The target is a UspA domain-containing protein, with this sequence: MHYFAGTASVHTTAAICDYLDERATATDTVTVVAVTPPGDPTARRDAQEALNVAPVRLATVGEINTELREDDGEPAEVLLETAAAADVDELVIASVDGISNESAAVGSTAHAVLEAATLPVVVVPGPEL

The starting binder is a nanobody (VHH), with this sequence: ELQLVESGGGLVQAGGSLTVSCAASGRSISDISVGWSRQAPGKERELVAGINSGGGTYYADSVKGRFTISRDNAKNTLYLQMNSLKPEDTAMYYCAASSLNFFRRYSLESYDYWGQGTQVTVSG

Predicted structure:
């Protein structure tokens, strides 16, 4: 299986890894992608920190890769384009990033992915803070 | 766009040493996996060495203990130190990079960017 995950934060990556740790094995591949605006060193550093969680948390996965995409496009579109190029079996995303307002049970990126995806999508609960 | 330029190839006697370099431009190599491949006449290209952002390394069995991959992030430059060279090390050496950062497996098909190569010839 090739699992493909999108993340914006350390907490989101940890939630995704909790799901994958029960499913991905030494014969599987996990790719984790973060999308950031171009020309923002703070956002780039934060995204890299979020990505670095995955190889530490998923110690038993056979292949694990990370990718930072600097792109000013919509995160869902960038994520789906990246997934399509990688020939993946399952897309994993969080419902929301971190603490959000009480009206946002499913974030705009998750909504857009679900509307446009042509492969299985797993939505994990967003992290509690 | 990421560009890779190799240098430092040449003719060397068997048992000698040589360092090849790869200057990267257009993007930092600090957050991605980079590596070296080679292709000898009449053979398929093979991955020789790789290094990821965390300093994890890969070496082909044929070069393990003789070759050392390293990276200088400040100079955006990748190196391959080759010691105890043998005639079978004669090949075109290619620098490689990926948009991905690999942590456990390294394969040729995972690299997206390639240099033009530098020739290493081992005589004797």
């Amino acid at each position: 299986m090739h699992y493909f995950a999108g993340t914006a934060s350390v907490h989101t990556t940890a939630a995704i890894c909790d799901y994958l740790d029960e499913r991905a094995t030494a014969t599987d591949t996990v790719t984790v992608v973060a999308v950031t605006p171009p020309g923002d060193p703070t956002a780039r550093r934060d995204a890299q920190e979020a990505l670095n969680v995955a190889p530490v948390r998923l110690a038993t996965v056979g292949e694990i890769n990370t990718e930072l995409r600097e792109d000013d496009g919509e995160p869902a579109e960038v994520l789906l384009e990246t997934a399509a190029a990688a020939d993946v079996d399952e897309l994993v995303i969080a419902s929301v990033d971190g603490i959000s307002n009480e009206s946002a049970a499913v974030g705009s990126t998750a909504h857009a992915v679900l509307e446009a995806a042509t492969l299985p999508v797993v939505v994990v609960p967003g992290p509690e803070l | 766009e990421l560009q890779l330029v190799e240098s430092g190839g040449g003719l060397v006697q068997a048992g000698g040493s040589l360092t090849v370099s790869c200057a990267a431009s257009g993007r930092s190599i600090s957050d991605i996996s980079v590596g070296w491949s080679r292709q000898a006449p009449g053979k398929e290209r093979e991955l020789v060495a790789g290094i990821n952002s965390g300093g994890g390394t890969y070496y082909a069995d044929s070069v393990k203990g003789r070759f050392t991959i390293s990276r200088d992030n400040a100079k955006n430059t990748l190196y391959l130190q080759m010691n105890s060279l043998k005639p079978e090390d004669t090949a075109m050496y290619y620098c490689a990079a990926s948009s991905l950062n690999f942590f456990r497996r390294y394969s040729l098909e995972s690299y997206d960017y390639w240099g033009q190569g530098t020739q290493v010839t081992v005589s004797g």

The site centres on a target strand running from Glu63 to Leu68. Around it lie helical residues, including Arg44, Gln48 and Pro55, and a loop containing Leu58, Ala59, Val61 and Gly62. The nanobody lays its CDR3 loop along the strand, pairing the backbones of its Asn101 and Phe103 with those of target Thr66 and Ile64, while CDR1 sits near target Arg44. Residues are numbered sequentially along each chain, not by an antibody scheme. All structures and changes in binding described here are computed predictions, not laboratory measurements.

Round 1 tests R105P in CDR3, and predicted affinity is lower than for the starting design. The binder's Arg105 rests against target Glu63 and forms a salt bridge with it, whereas the proline variant cannot be placed reliably on the target. Proline removes the positive charge and restricts the backbone, and either effect could be responsible. Arginine stays.

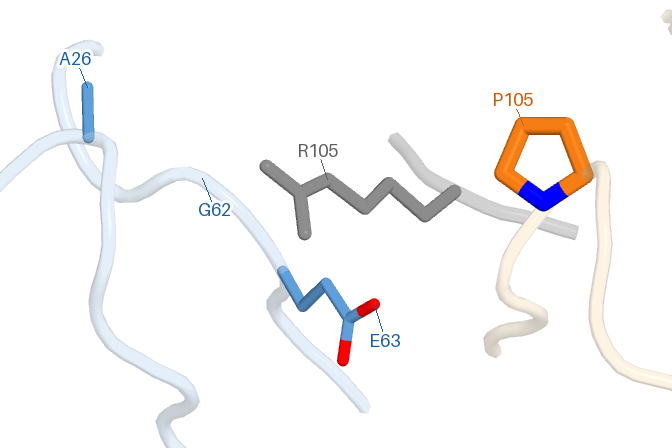
R105P laid onto the earlier design's pose, with the old side chain in gray, the new one in orange, and target Ala26, Gly62 and Glu63 in blue. Only one of the repeated predictions is pictured each time, with dashes for its possible hydrogen bonds; the discussion ignores those that don't recur across predictions.

In round 2, the CDR3 mutation L100G is predicted to be deleterious. The binder's Leu100 lies against Asn65 and Glu67 of the target strand, and with glycine no dependable binding arrangement emerges. Even polar side chains offer carbon surface for a leucine to cover. Glycine probably forfeits that packing while making the loop more flexible, and the mutation is dropped.

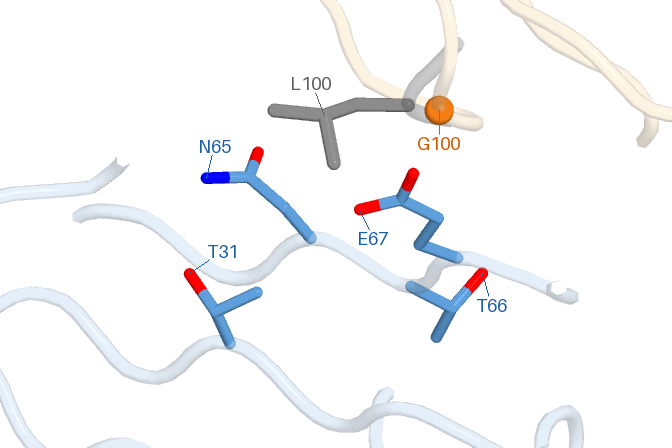
L100G superimposed on the earlier design's pose, with target Thr31, Asn65, Thr66 and Glu67.

Round 3 introduces D31Y in CDR1, which leaves predicted affinity about the same. The binder's Asp31 forms a salt bridge with target Arg44, while tyrosine instead packs against Arg44 and Leu68. The new surface contact appears to compensate for the lost charge pair without exceeding it. The starting design remains the running best.

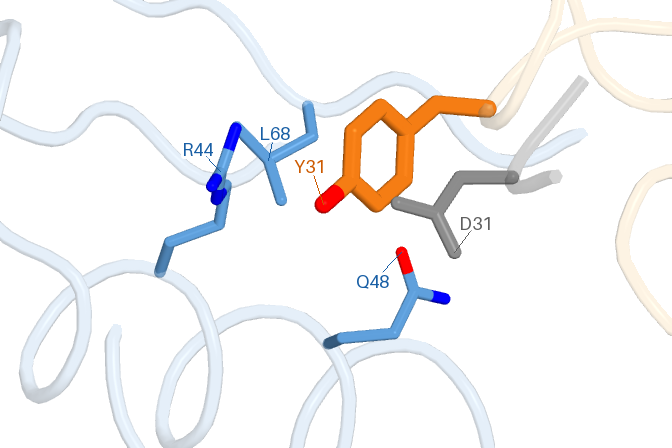
D31Y beside target Arg44, Gln48 and Leu68.

With F103H in round 4, predicted affinity is higher. The binder's Phe103 contacts target Pro55, Ile64 and Thr66, and its backbone hydrogen bonds to that of Ile64. Histidine preserves all of this, extends the packing to target Asn65 and adds a hydrogen bond to Thr66. Its ring is flat like that of phenylalanine but contains nitrogens that can donate or accept hydrogen bonds, which plausibly suits a surface where a hydroxyl group lies beside nonpolar side chains. The F103H variant becomes the running best.

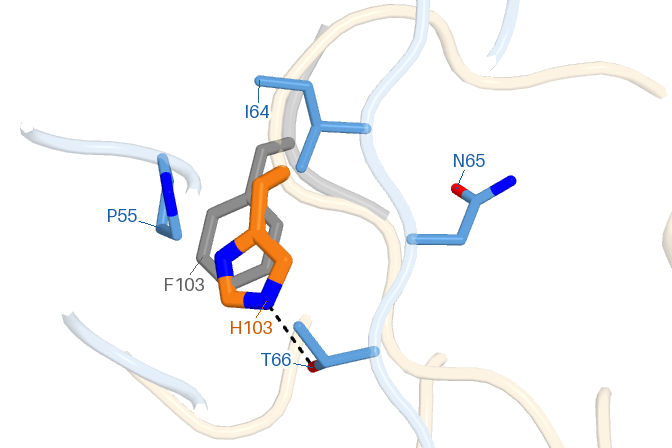
F103H among target Pro55, Ile64, Asn65 and Thr66.

Round 5 makes the neighbouring mutation F102V, and predicted affinity is much lower. The binder's Phe102 only grazes target Ile64 and Asn65, yet the valine variant has no well-defined position on the target. Such light contact does not explain so large a loss. The aromatic ring may help to shape CDR3 itself, and it is retained.

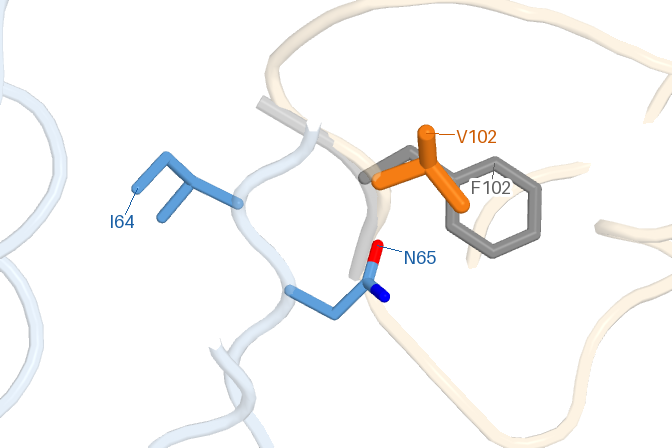
F102V near target Ile64 and Asn65.

The mutation in round 6, R104Y, is predicted to be strongly deleterious. Arg104 in CDR3 hydrogen bonds to the backbone of target Pro55 and Leu58 and lies against Gly62 and Ile64. With tyrosine, the modelled complex becomes uncertain. Arginine has a long, flexible side chain whose tip can donate hydrogen bonds to several backbone carbonyls at once, an arrangement that a rigid phenol is unlikely to reproduce. The running best is unchanged.

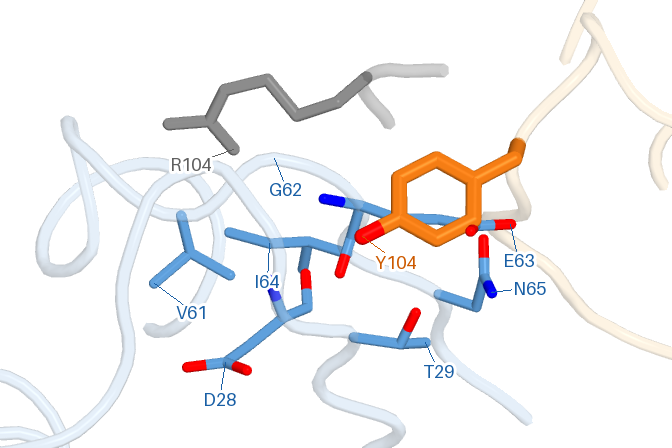
R104Y laid onto the earlier design's pose, with target Asp28, Thr29 and Val61 through Asn65.

Round 7 tests S110K, further along CDR3, and predicted affinity is much higher. The binder's Ser110 scarcely reaches target Glu63. The longer, positively charged lysine forms a salt bridge with that glutamate and a hydrogen bond to target Asn65. The salt bridge from binder Arg105 to Glu63, present at the start but missing from the F103H model, also returns. The gain probably comes from giving this acidic residue basic partners while tying more of the loop to the strand. S110K is carried forward with F103H.

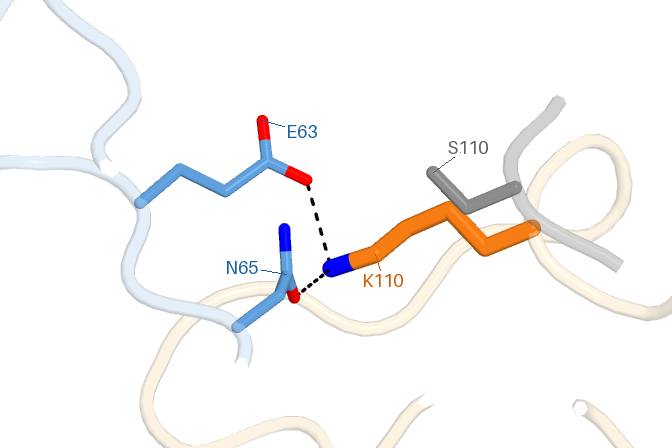
S110K beside target Glu63 and Asn65.

Round 8 repeats F102V, now in the presence of Lys110, and predicted affinity is far lower than for the running best. As before, the binder's Phe102 makes only glancing contact with target Ile64 and Asn65, and the valine variant cannot be positioned with confidence. The interactions added by lysine do not seem to replace whatever the phenylalanine provides, so Phe102 stays.

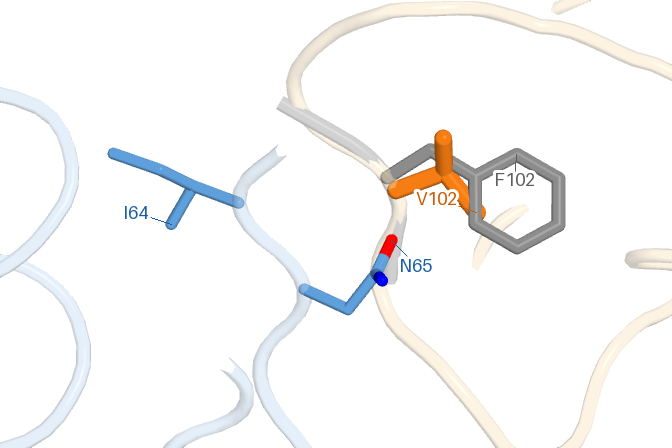
F102V in the Lys110 background, with target Ile64 and Asn65.

N101S, in round 9, is predicted to be roughly neutral. This CDR3 residue pairs with target Thr66 through backbone atoms, and serine keeps that hydrogen bond, which probably explains the tolerance. Elsewhere, target Asn65 loses its packing with binder His103 and its hydrogen bond from binder Lys110, at little apparent net cost. With no clear gain, the running best keeps Asn101.

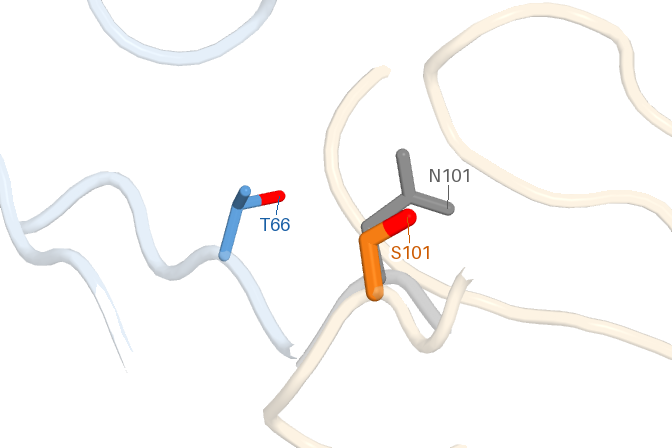
N101S opposite target Thr66.

In round 10, H103L gives much lower predicted affinity. Leucine still touches target Pro55 and Ile64 and maintains the backbone pairing with Ile64, but it loses histidine's packing against Asn65 and Thr66 and the hydrogen bond to Thr66. Together with round 4, this suggests that covering the nonpolar part of the surface is not enough. A flat ring that also engages the threonine seems a better match, and His103 is kept.

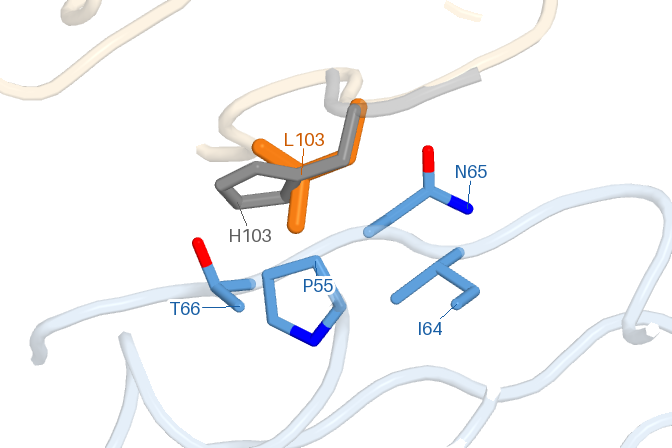
H103L among target Pro55, Ile64, Asn65 and Thr66.

Round 11 introduces L100F, which is predicted to be strongly deleterious. Phenylalanine lies against target Asn65 and Glu67 just as leucine does, but binder Lys110 loses its hydrogen bond to Asn65. That bond also disappears in round 9 without a clear penalty, so the contacts alone do not account for the result. The larger, stiffer ring may simply fit less well. Leucine stays, having fared better than both a smaller and a larger replacement.

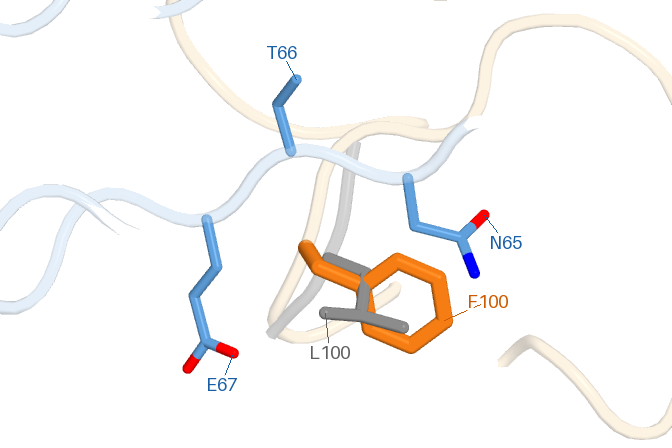
L100F alongside target Asn65, Thr66 and Glu67.

When R104Y is tried again in round 12, predicted affinity is far lower. In the running best, Arg104 hydrogen bonds to the backbone of target Pro55, Leu58 and Val61 and runs along Gly62, Glu63 and Ile64. Tyrosine once more yields no trustworthy model of the complex. A large loss both with and without Lys110 supports the idea that arginine anchors CDR3 to this target loop, and it remains in place.

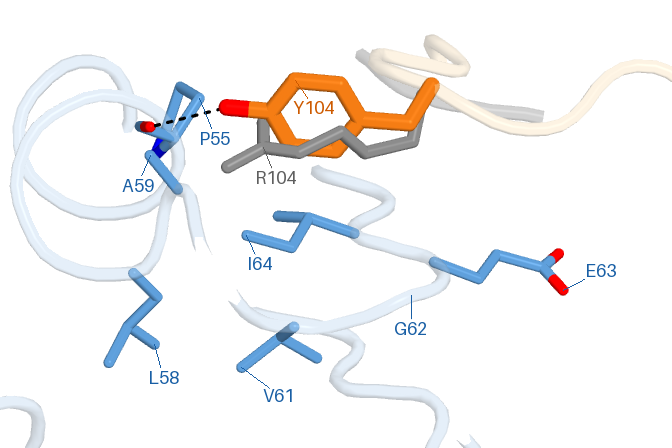
R104Y with target Pro55, Leu58, Ala59 and Val61 through Ile64.

Round 13 tests R105L, and predicted affinity is much lower. The binder's Arg105 both packs against target Glu63 and pairs with its charge, while the leucine variant finds no convincing placement. Leucine lacks proline's backbone restriction, so the simplest explanation for both mutations is loss of the long, positive side chain. Lys110 apparently cannot stand in for it, and the running best keeps both basic residues.

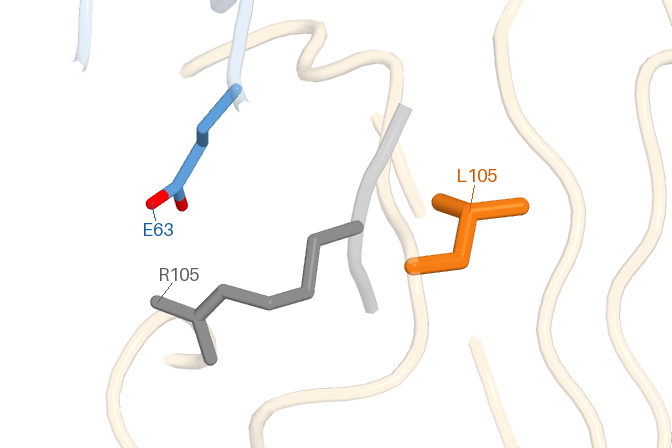
R105L superimposed on the earlier design's pose, beside target Glu63.

In round 14, the CDR2 mutation G56N is predicted to be beneficial. Neither glycine nor asparagine at this position makes a persistent contact with the target, so the interface offers no direct explanation. Replacing glycine narrows the conformations open to a backbone and might steady CDR2, though this is conjecture. G56N joins the running best.

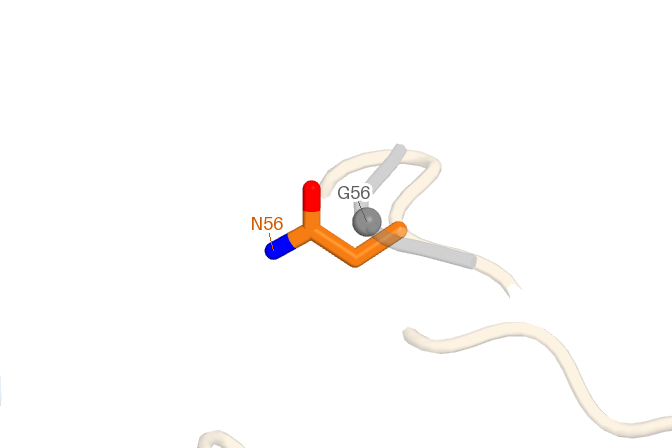
G56N, with no target residue close enough to be drawn.

Round 15 introduces F102H, and predicted affinity is far lower. Where the binder's Phe102 only brushes target Ile64 and Asn65, histidine hydrogen bonds to Asn65, and binder Arg104 and Arg105 gain backbone hydrogen bonds to target Glu63. Meanwhile, the hydrogen bonds from binder Asp31 to target Gln48 and from binder Lys110 to target Asn65 are lost. New hydrogen bonds therefore need not improve a design. Since valine is hydrophobic and histidine is aromatic, yet both fare poorly, this position may need a large nonpolar ring to support the loop. The mutation is not kept.

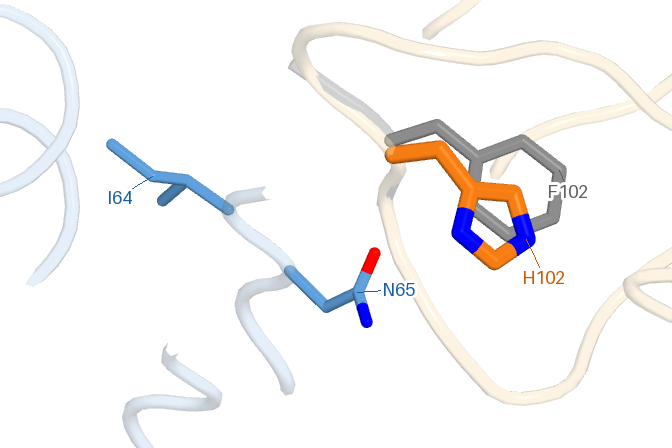
F102H near target Ile64 and Asn65.

The best design overall carries G56N, F103H and S110K. Its predicted affinity is much higher than that of the starting nanobody, and its interface is modelled with moderate confidence.

Its sequence is: ELQLVESGGGLVQAGGSLTVSCAASGRSISDISVGWSRQAPGKERELVAGINSGGNTYYADSVKGRFTISRDNAKNTLYLQMNSLKPEDTAMYYCAASSLNFHRRYSLEKYDYWGQGTQVTVSG

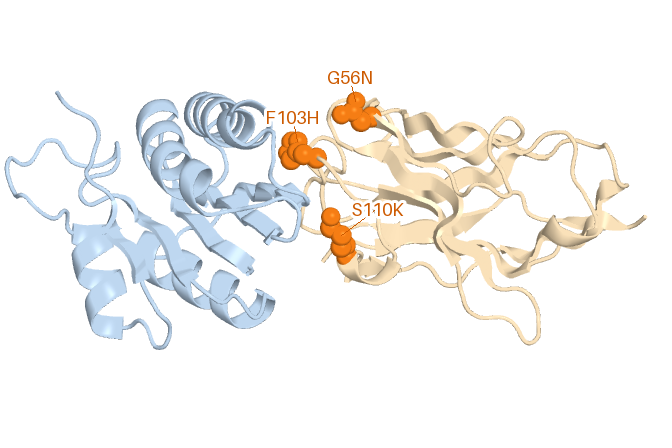
The whole final complex, with the target in pale blue, the binder in pale orange and the side chains that differ from the start as orange spheres.

Against this target, the predictions favor a CDR3 that pairs its backbone with target Ile64 and Thr66 and matches its side chains to the surface around them. At binder position 100 they favor a medium-sized aliphatic residue, leucine, over target Asn65 and Glu67. At 103 they favor histidine, which both packs against target Pro55 and Ile64 and hydrogen bonds to Thr66. Position 104 is best served by arginine reaching the backbone of target Pro55, Leu58 and Val61, and positions 105 and 110 by long, basic side chains around target Glu63.

The predictions also favor phenylalanine at binder position 102 and asparagine at 56, although these make little or no contact with the target. Position 31 tolerates tyrosine and position 101 tolerates serine. The changes to avoid are glycine or phenylalanine at 100, valine or histidine at 102, leucine at 103, tyrosine at 104, and loss of the positive charge at 105.